# Side-chain chemistry at a nanobody interface with thiamine diphosphokinase

A protein surface rich in charged side chains poses a chemical problem: groups that are comfortable in water must be offered good partners if a binder is to cover them. The site considered here, on a thiamine diphosphokinase from Lactobacillaceae, is largely helical and mixes glutamates and arginines with nonpolar residues. The binder is a nanobody (VHH). All structures and outcomes below come from computational prediction, and none has been measured experimentally.

Target sequence: MKRVNLLAGGPIEQWAPELQKPTQITGQWVTADRGTWRLLQKGIVPTVAVGDFDSLTPAERQQVQEQVGDIRAVQAEKDETDTQLALSIALEELAADQVVIYGATGGRLDHFLANLFMPLEERFKPFLNRLEMRDSQNTIRFYLPGDYQIAKEVDKKYLAFIPLTPTTDLNLIDEKYPLHHFDTEVPISWASNEFIGATGRFNFKTGIVAVIQSTD

Starting nanobody sequence: QVQLVESGGGLVQAGGSLRLSCAASGRTFSLRAMGWFRQAQGKEREFVATIFMLSRSAYYTNSVKGRFTISRDDATNTVYLQMNSLKPEDTAIYYCAAESTENRGTHKDPDSYDYWGQGTQVTVSS

Predicted starting complex, target first:
């Protein structure tokens, strides 16, 4: 199973705790925007860096160019972000079975929403079950229709099920607050649920569901 | 469950141009890469060019860089190979190939490609 880590440009204050020692995180790295400079400052050279680095000083940019062997830039007229291109490279060119996305939350809400909706794009939808977003409080995973057993993360108290699209027959089977045969035409957050034990089971027939494990 | 249909081959004089087309049908959302291989008489099939479906990155064998351009039309699921400044050594059967998203192989290895077209002949006369 091949893990690729994607570090986007969100604020350091929202980083998952493991980013204090990112050398202990397994997998290759792809970076976007300010994530490139920040990862280099932690002593890790990304396999691919995406961005034009206009916000860096000339000396910093030279250091990026000297250290990173593969630098990509989104063309100004293309309708995609650096994070979208980084995700494409991770999934296709690095052949990731799992992409763990850091730096996708915090700061401006419109940036967060763009990142949250990225798995819903037609081009990424076939891969959405490979995607995980992590920050200081949250782990977000995405699911296509099916029947799933998910494991509780040790430090996460809360569990939320969020239909992001029209969804049919959502069942939360052995969580603290069960749900049976739920249908919705609009997004809704079934927030503040909890695991009863070490695992929880859920299923649904149509739609795309995000599952968030979180803590205060 | 992907079918590939090539077109655009033919006879052309050295220095000329041809444009090959490969139309993909079926479960095309399951494709990671599409590309072109060629086989000259008496030789093994060799990599020519490939394009990745999401990143749109294009890769070429050294002998065609600067002369050939691979591109994709997302609306029609068609990949093109624009071949300029053709040389007699470009004479070969050109095969379109597609790689499944489930494949983890290298894009230059023909064994990494799950679907193949029937091939189209390109002949470059001196």
């Amino acid at each position: 199973m091949k893990r690729v880590n994607l570090l986007a440009g969100g604020p350091i204050e929202q980083w998952a705790p493991e980013l204090q020692k990112p050398t202990q995180i397994t997998g290759q790295w792809v970076t976007a925007d300010r994530g490139t400079w920040r990862l280099l400052q932690k002593g890790i050279v990304p396999t691919v860096a995406v961005g034009d680095f206009d916000s860096l000083t000339p000396a910093e940019r030279q250091q990026v160019q000297e250290q990173v062997g593969d630098i990509r830039a989104v063309q100004a007229e293309k309708d995609e972000t650096d994070t979208q291109l980084a995700l494409s490279i991770a999934l296709e060119e690095l052949a990731a079975d799992q992409v763990v996305i850091y730096g996708a939350t915090g700061g401006r809400l419109d940036h967060f929403l763009a990142n949250l909706f990225m798995p819903l794009e037609e081009r990424f939808k076939p891969f959405l079950n490979r995607l995980e977003m992590r920050d200081s409080q949250n782990t977000i995973r995405f699911y296509l229709p099916g029947d799933y057993q998910i494991a509780k993360e040790v430090d996460k108290k809360y569990l939320a099920f969020i239909p992001l699209t029209p969804t049919t027959d959502l069942n939360l089977i052995d969580e603290k607050y069960p749900l049976h045969h739920f249908d919705t035409e609009v997004p809704i957050s079934w927030a503040s649920n909890e695991f009863i034990g070490a695992t929880g089971r859920f299923n649904f027939k149509t739609g795309i569901v995000a599952v968030i494990q979180s803590t205060d | 469950q992907v079918q590939l249909v090539e077109s655009g081959g033919g006879l052309v004089q050295a220095g000329g141009s041809l444009r090959l087309s490969c139309a993909a049908s079926g479960r095309t959302f399951s494709l990671r890469a599409m590309g072109w291989f060629r086989q000259a008489q008496g030789k093994e099939r060799e990599f020519v060019a490939t394009i990745f479906m999401l990143s749109r990155s294009a890769y070429y064998t050294n002998s065609v860089k600067g002369r050939f351009t691979i591109s994709r039309d997302d609306a029609t699921n068609t990949v093109y190979l624009q071949m300029n400044s053709l040389k007699p050594e470009d004479t070969a059967i050109y095969y379109c190939a597609a790689e499944s998203t489930e494949n983890r192989g290298t894009h230059k290895d023909p064994d990494s490609y799950d679907y193949w077209g029937q091939g189209t002949q390109v002949t470059v006369s001196s």

Residues are numbered sequentially along each chain, without an antibody numbering scheme. In the starting model, the nanobody's CDR1 and CDR2 loops meet target Glu92 and Glu93, while CDR3 reaches target Phe127 and Asp97. Every mutation is in the nanobody. Each variant is built on and compared with the current lead, the best design up to that point.

## p.Arg56Asp

Arg56, in CDR2, makes no persistent contact with the target, and this mutation reverses its charge. The variant is predicted to bind more weakly and is set aside. Asp56 does form a salt bridge with target Lys78, so the contacts do not explain the loss. A new ion pair is no guarantee of a better design.

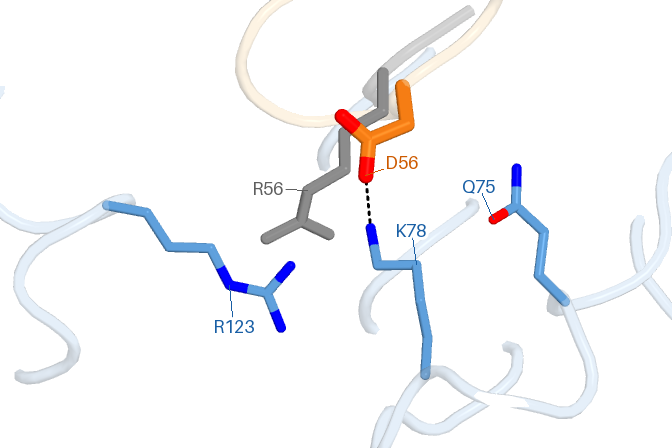
The p.Arg56Asp mutation near target Gln75, Lys78 and Arg123, with the old side chain gray, the new one orange and target residues blue, as in all close-ups. Throughout, dashed lines are the polar contacts of just the one model drawn; only those that persist from model to model count as bonds in the text.

## p.Phe52Leu

The ring of CDR2 Phe52 rests against target Glu92 and Glu93. With leucine in its place, predicted binding is sharply reduced, and Phe52 is kept. The variant has no reliably modelled binding position. Leucine is also nonpolar, but it may lack the broad, flat face needed to cover the glutamate side chains.

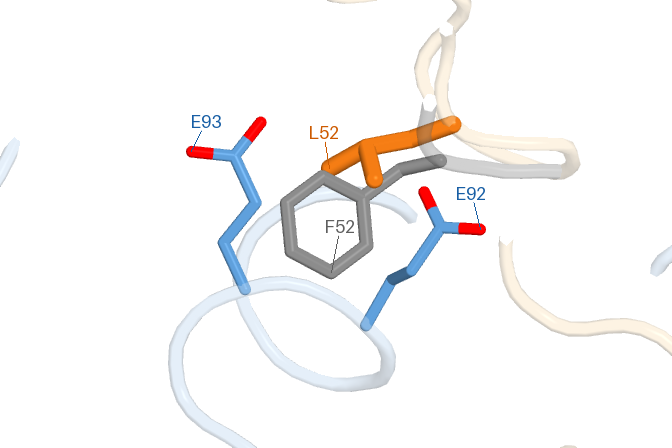
The p.Phe52Leu mutation beside target Glu92 and Glu93.

## p.Phe52Arg

Here the ring that lies on target Glu92 and Glu93 gives way to a positively charged side chain. The predicted effect is strongly negative, and the lead is unchanged. No dependable complex emerges. Although arginine could in principle pair with either glutamate, charge complementarity seems a poor substitute for the ring's shape.

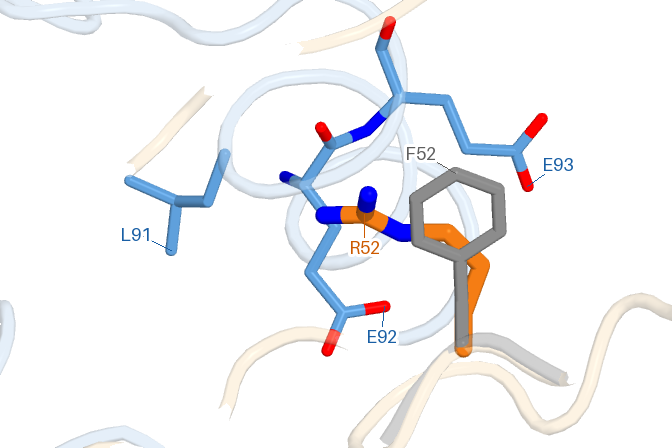
The p.Phe52Arg variant superposed on the earlier design's pose, with target Leu91, Glu92 and Glu93.

## p.Tyr59Asp

Tyr59, in CDR2, hydrogen-bonds to target Glu93. The aspartate variant is predicted to bind far more weakly and is not carried forward. Its placement on the target is uncertain. Aspartate is much shorter than tyrosine and cannot donate a hydrogen bond when ionized, so it probably forfeits the contact while bringing negative charge toward an acidic patch.

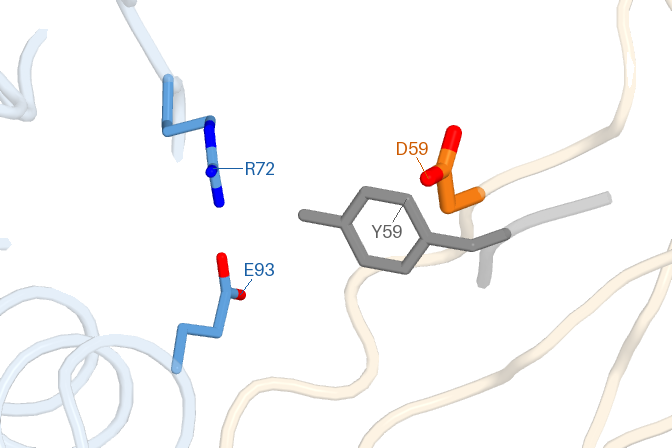
The p.Tyr59Asp mutation with target Arg72 and Glu93.

## p.Arg32Tyr

In CDR1, Arg32 hydrogen-bonds to the backbone of target Glu92. Substituting tyrosine greatly reduces predicted binding, so the arginine stays. The prediction does not settle on a trustworthy arrangement of the chains. A long, flexible side chain tipped with hydrogen-bond donors suits a backbone carbonyl, and a rigid ring may be unable to reach it at the same angle.

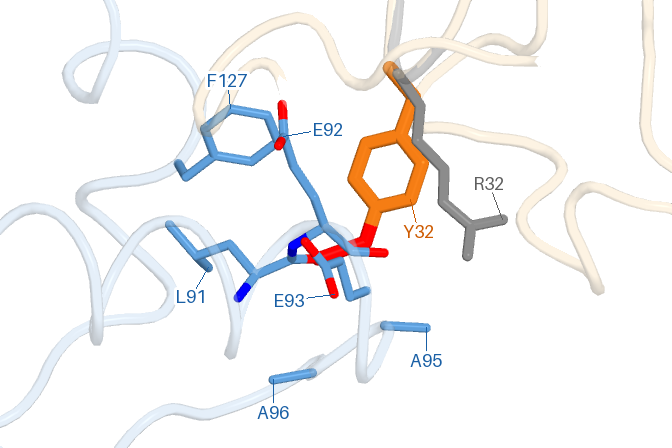
The p.Arg32Tyr mutation with target Leu91, Glu92, Glu93, Ala95, Ala96 and Phe127.

## p.Phe52Ile

This mutation replaces Phe52, which lies against target Glu92 and Glu93, with a β-branched aliphatic residue. The variant is predicted to bind much more weakly and is dropped. It cannot be positioned with confidence. Taken with the leucine and arginine results, this suggests that the position needs the shape of an aromatic ring, which neither hydrophobicity nor charge replaces.

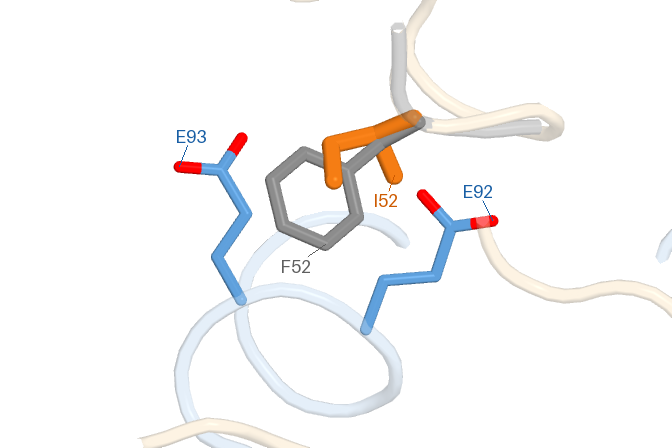
The p.Phe52Ile variant overlaid on the earlier design's pose, with target Glu92 and Glu93.

## p.Thr101Ile

Thr101, in CDR3, sits against target Phe127. Isoleucine keeps its β-branch but exchanges the hydroxyl for an ethyl group. Predicted binding is improved, and this variant becomes the current lead.

Ile101 still contacts Phe127, and its backbone now hydrogen-bonds to target Arg130. A wholly nonpolar side chain is plausibly a better neighbor for the phenyl ring. Because the new hydrogen bond uses the main chain, isoleucine can favor it only indirectly, perhaps by adjusting how the loop sits.

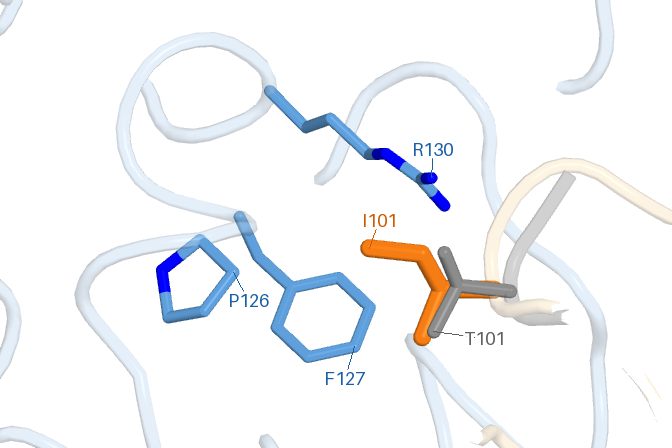
The p.Thr101Ile mutation with target Pro126, Phe127 and Arg130.

## p.Phe52Ile on the Ile101 background

The same substitution is now made in the lead carrying Ile101, where Phe52 still covers target Glu92 and Glu93. The predicted effect is again strongly negative, and Phe52 remains. Once more there is no reliable model of the complex. The gain in CDR3 apparently cannot make up for losing the CDR2 ring.

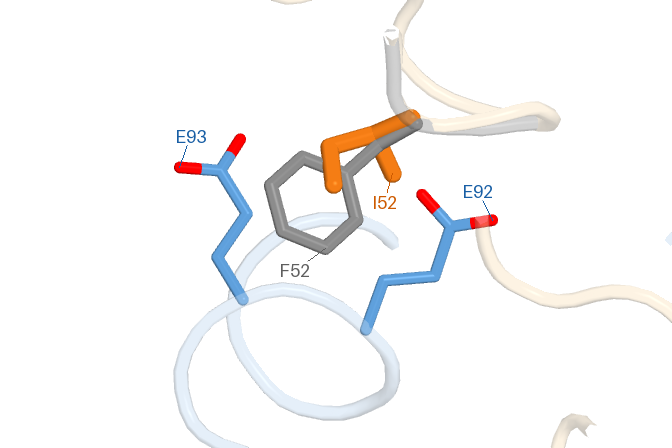
The p.Phe52Ile variant placed on the pose of the preceding design, with target Glu92 and Glu93.

## p.Leu54Asp

Leu54, in CDR2, nestles among target Ser88, Glu92, Arg123, Phe124 and Phe127, and its backbone hydrogen-bonds to Glu92. With aspartate here, predicted binding falls steeply, and the mutation is discarded. How the variant would sit on the target is unresolved. Moving a carboxylate out of water to lie beside aromatic rings and a glutamate is likely to be costly, even with Arg123 nearby.

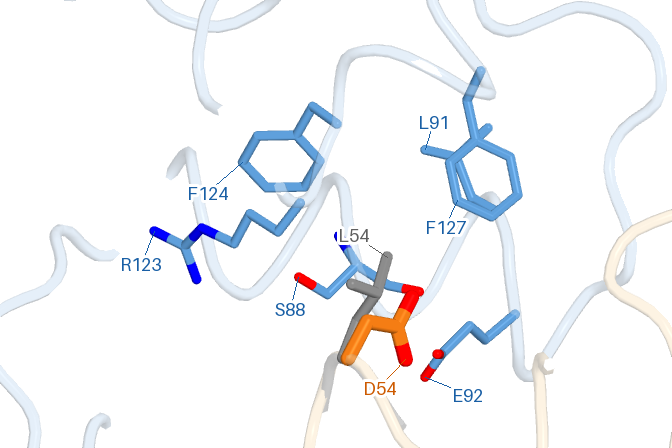
The p.Leu54Asp variant superposed on the earlier design's pose, with target Ser88, Leu91, Glu92, Arg123, Phe124 and Phe127.

## p.Ser57Lys

CDR2 Ser57 hydrogen-bonds to both target Arg72 and Glu93. The lysine variant is predicted to bind far more weakly, leaving the current lead in place.

Lys57 lies against Glu93 without keeping the serine's hydrogen bonds, and its positive charge comes close to Arg72. Other nanobody residues are affected too. Ser55 gains packing against Glu93, but Tyr59 loses the hydrogen bonds it makes to Arg72 and Glu93 in the lead, and Arg32 no longer leans on Glu92. Bulk and charge repulsion together probably disturb this polar network.

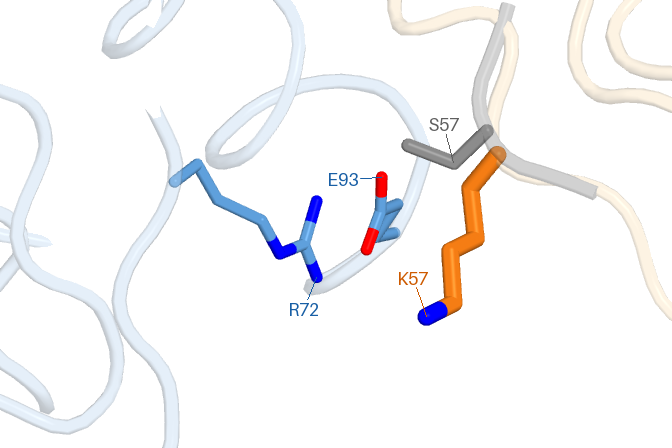
The p.Ser57Lys mutation with target Arg72 and Glu93.

## p.Asn103Ser

Asn103, in CDR3, has no lasting contact with the target. Shortening it to serine has a positive predicted effect, and Ser103 joins Ile101 in the current lead. The serine makes no lasting contact either, so the interface offers no direct explanation. An influence on loop conformation is possible.

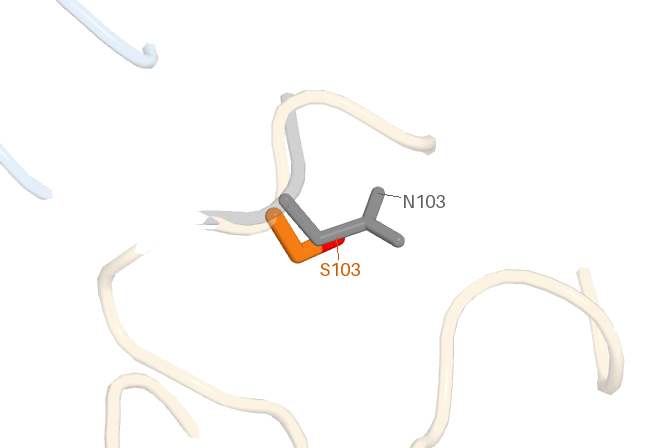
The p.Asn103Ser mutation, with no target residue near enough to be drawn.

## p.Ser55Ala

Ser55, in CDR2, touches target Ser88 and hydrogen-bonds to Glu93, while its backbone hydrogen-bonds to Glu92. Alanine removes its hydroxyl. This variant is predicted to bind more tightly and takes over as the current lead.

Ala55 keeps the backbone bond to Glu92 and fits against Ser88, Ile89 and Glu93. Its own hydrogen bond to Glu93 is gone, as is the one from nanobody Ser57 to target Arg72. A methyl group probably suits the space beside Ile89 well enough to outweigh these losses, especially as Glu93 retains other partners in Ser57 and Tyr59.

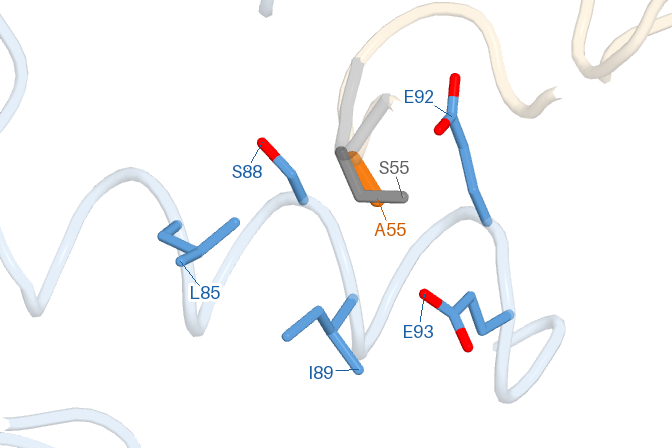
The p.Ser55Ala mutation with target Leu85, Ser88, Ile89, Glu92 and Glu93.

## p.Glu99Ile

Glu99, near the start of CDR3, does not consistently touch the target. When it becomes isoleucine, predicted binding is improved, and the mutation is added to the lead. Ile99 also stays clear of the target, and nanobody Leu54 loses its contact with target Phe127, so the contacts do not account for the gain. Removing a negative charge from a binder facing an acidic patch might help, as might altered packing within the loop.

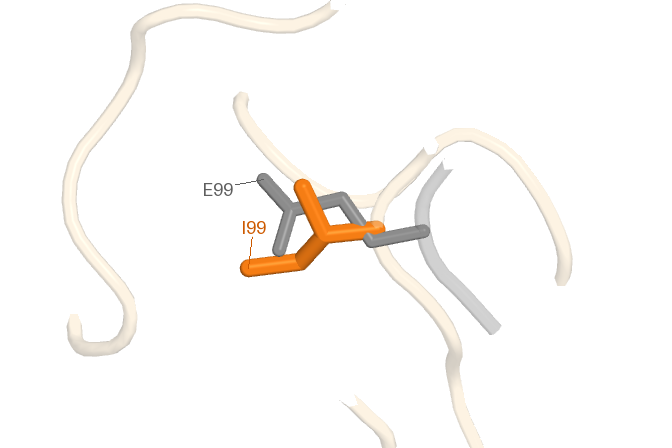
The p.Glu99Ile mutation, with no target residue within drawing range.

## p.Arg32Trp

In the current lead, CDR1 Arg32 lies along target Glu92 and hydrogen-bonds to its backbone. The predicted effect of tryptophan here is strongly negative, and Arg32 is retained. No credible binding geometry is obtained. Tyrosine and tryptophan can both donate a hydrogen bond, so their shared outcome suggests that arginine's reach, flexibility or positive charge matters as well.

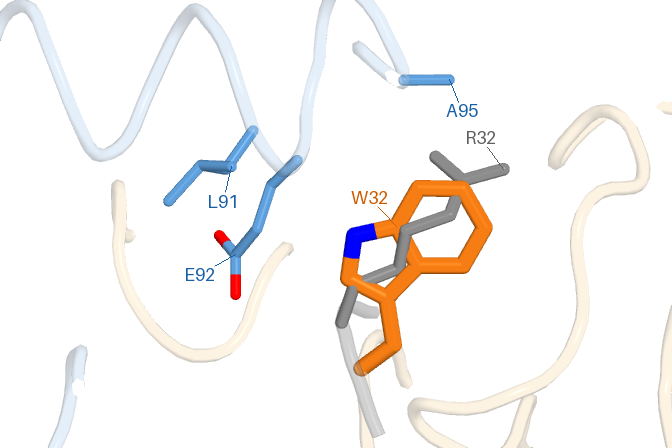
The p.Arg32Trp mutation with target Leu91, Glu92 and Ala95.

## p.Ser57Asn

At this stage, CDR2 Ser57 hydrogen-bonds to target Glu93 alone. Replacing it with asparagine, which is neutral but larger, reduces predicted binding, and the serine is kept. Asn57 rests against target Arg72 and does not bond to Glu93. Both asparagine and lysine give up that bond, which suggests that a small hydroxyl side chain fits best. Lysine's charge may explain its heavier penalty.

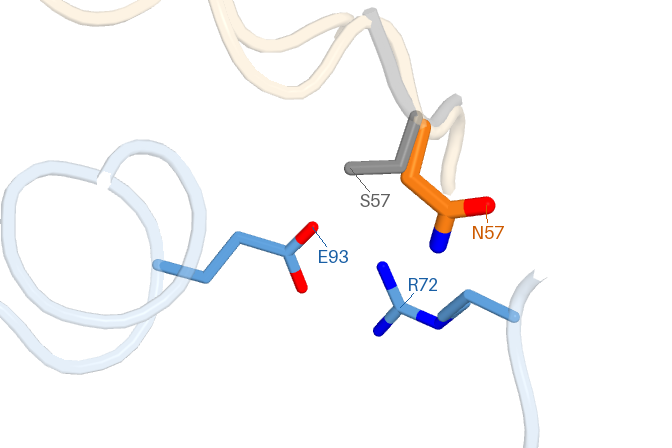
The p.Ser57Asn mutation with target Arg72 and Glu93.

## p.Tyr59Ser

In the current lead, CDR2 Tyr59 hydrogen-bonds to target Arg72 and Glu93 and also lies against Glu93. The serine variant is predicted to bind more weakly and is not adopted. Ser59 has no stable target contact, presumably because its hydroxyl cannot reach without the ring. The loss is milder than with aspartate, consistent with an added cost for negative charge, although the two were made in different leads.

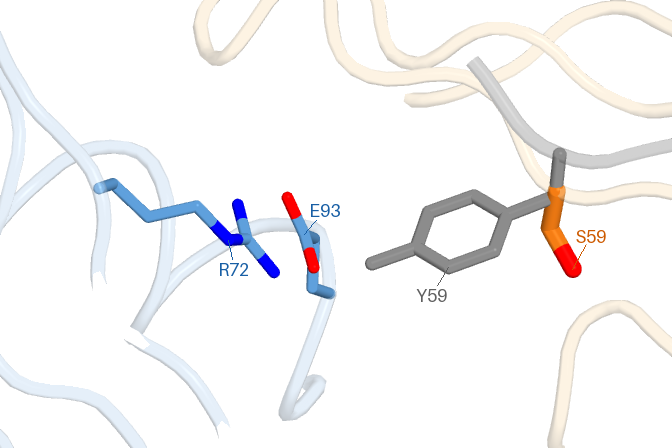
The p.Tyr59Ser mutation with target Arg72 and Glu93.

## The resulting design

The best design overall is p.Ser55Ala + p.Glu99Ile + p.Thr101Ile + p.Asn103Ser. It is predicted to bind much more tightly than the starting nanobody, and its interface is modelled with confidence.

Final nanobody sequence: QVQLVESGGGLVQAGGSLRLSCAASGRTFSLRAMGWFRQAQGKEREFVATIFMLARSAYYTNSVKGRFTISRDDATNTVYLQMNSLKPEDTAIYYCAAISIESRGTHKDPDSYDYWGQGTQVTVSS

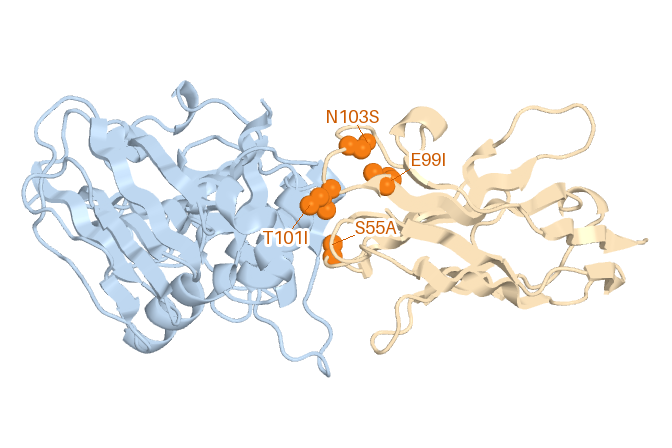
The whole final complex, with the target pale blue, the nanobody pale orange and the side chains that differ from the start shown as orange spheres.

## What the predictions favor at this site

The interface centers on target Glu92 and Glu93. Around Glu92, the predictions favor nanobody Arg32 reaching the target backbone, together with main-chain hydrogen bonds from Met53, Leu54 and Ala55. They favor the aromatic ring of Phe52 across both glutamates, the small hydroxyl of Ser57 at Glu93, and the longer reach of Tyr59 to Glu93 and Arg72.

Nonpolar side chains are favored beside this polar core: Leu54 against target Arg123 and Phe124, Ala55 against Ser88 and Ile89, and Ile101 against Phe127. Nanobody Arg104 forms a salt bridge with target Asp97, but its importance is untested. Ile99 and Ser103 improve predicted binding without steady target contacts.

The predictions argue against aromatic rings at nanobody position 32, aliphatic or basic replacements at 52, larger residues at 57 and shorter ones at 59. Aspartate is disfavored at 54, 56 and 59, even where it gains a salt bridge. At this charged site, they favor preserving the shapes and hydrogen bonds that fit the glutamates over adding charges that merely look complementary.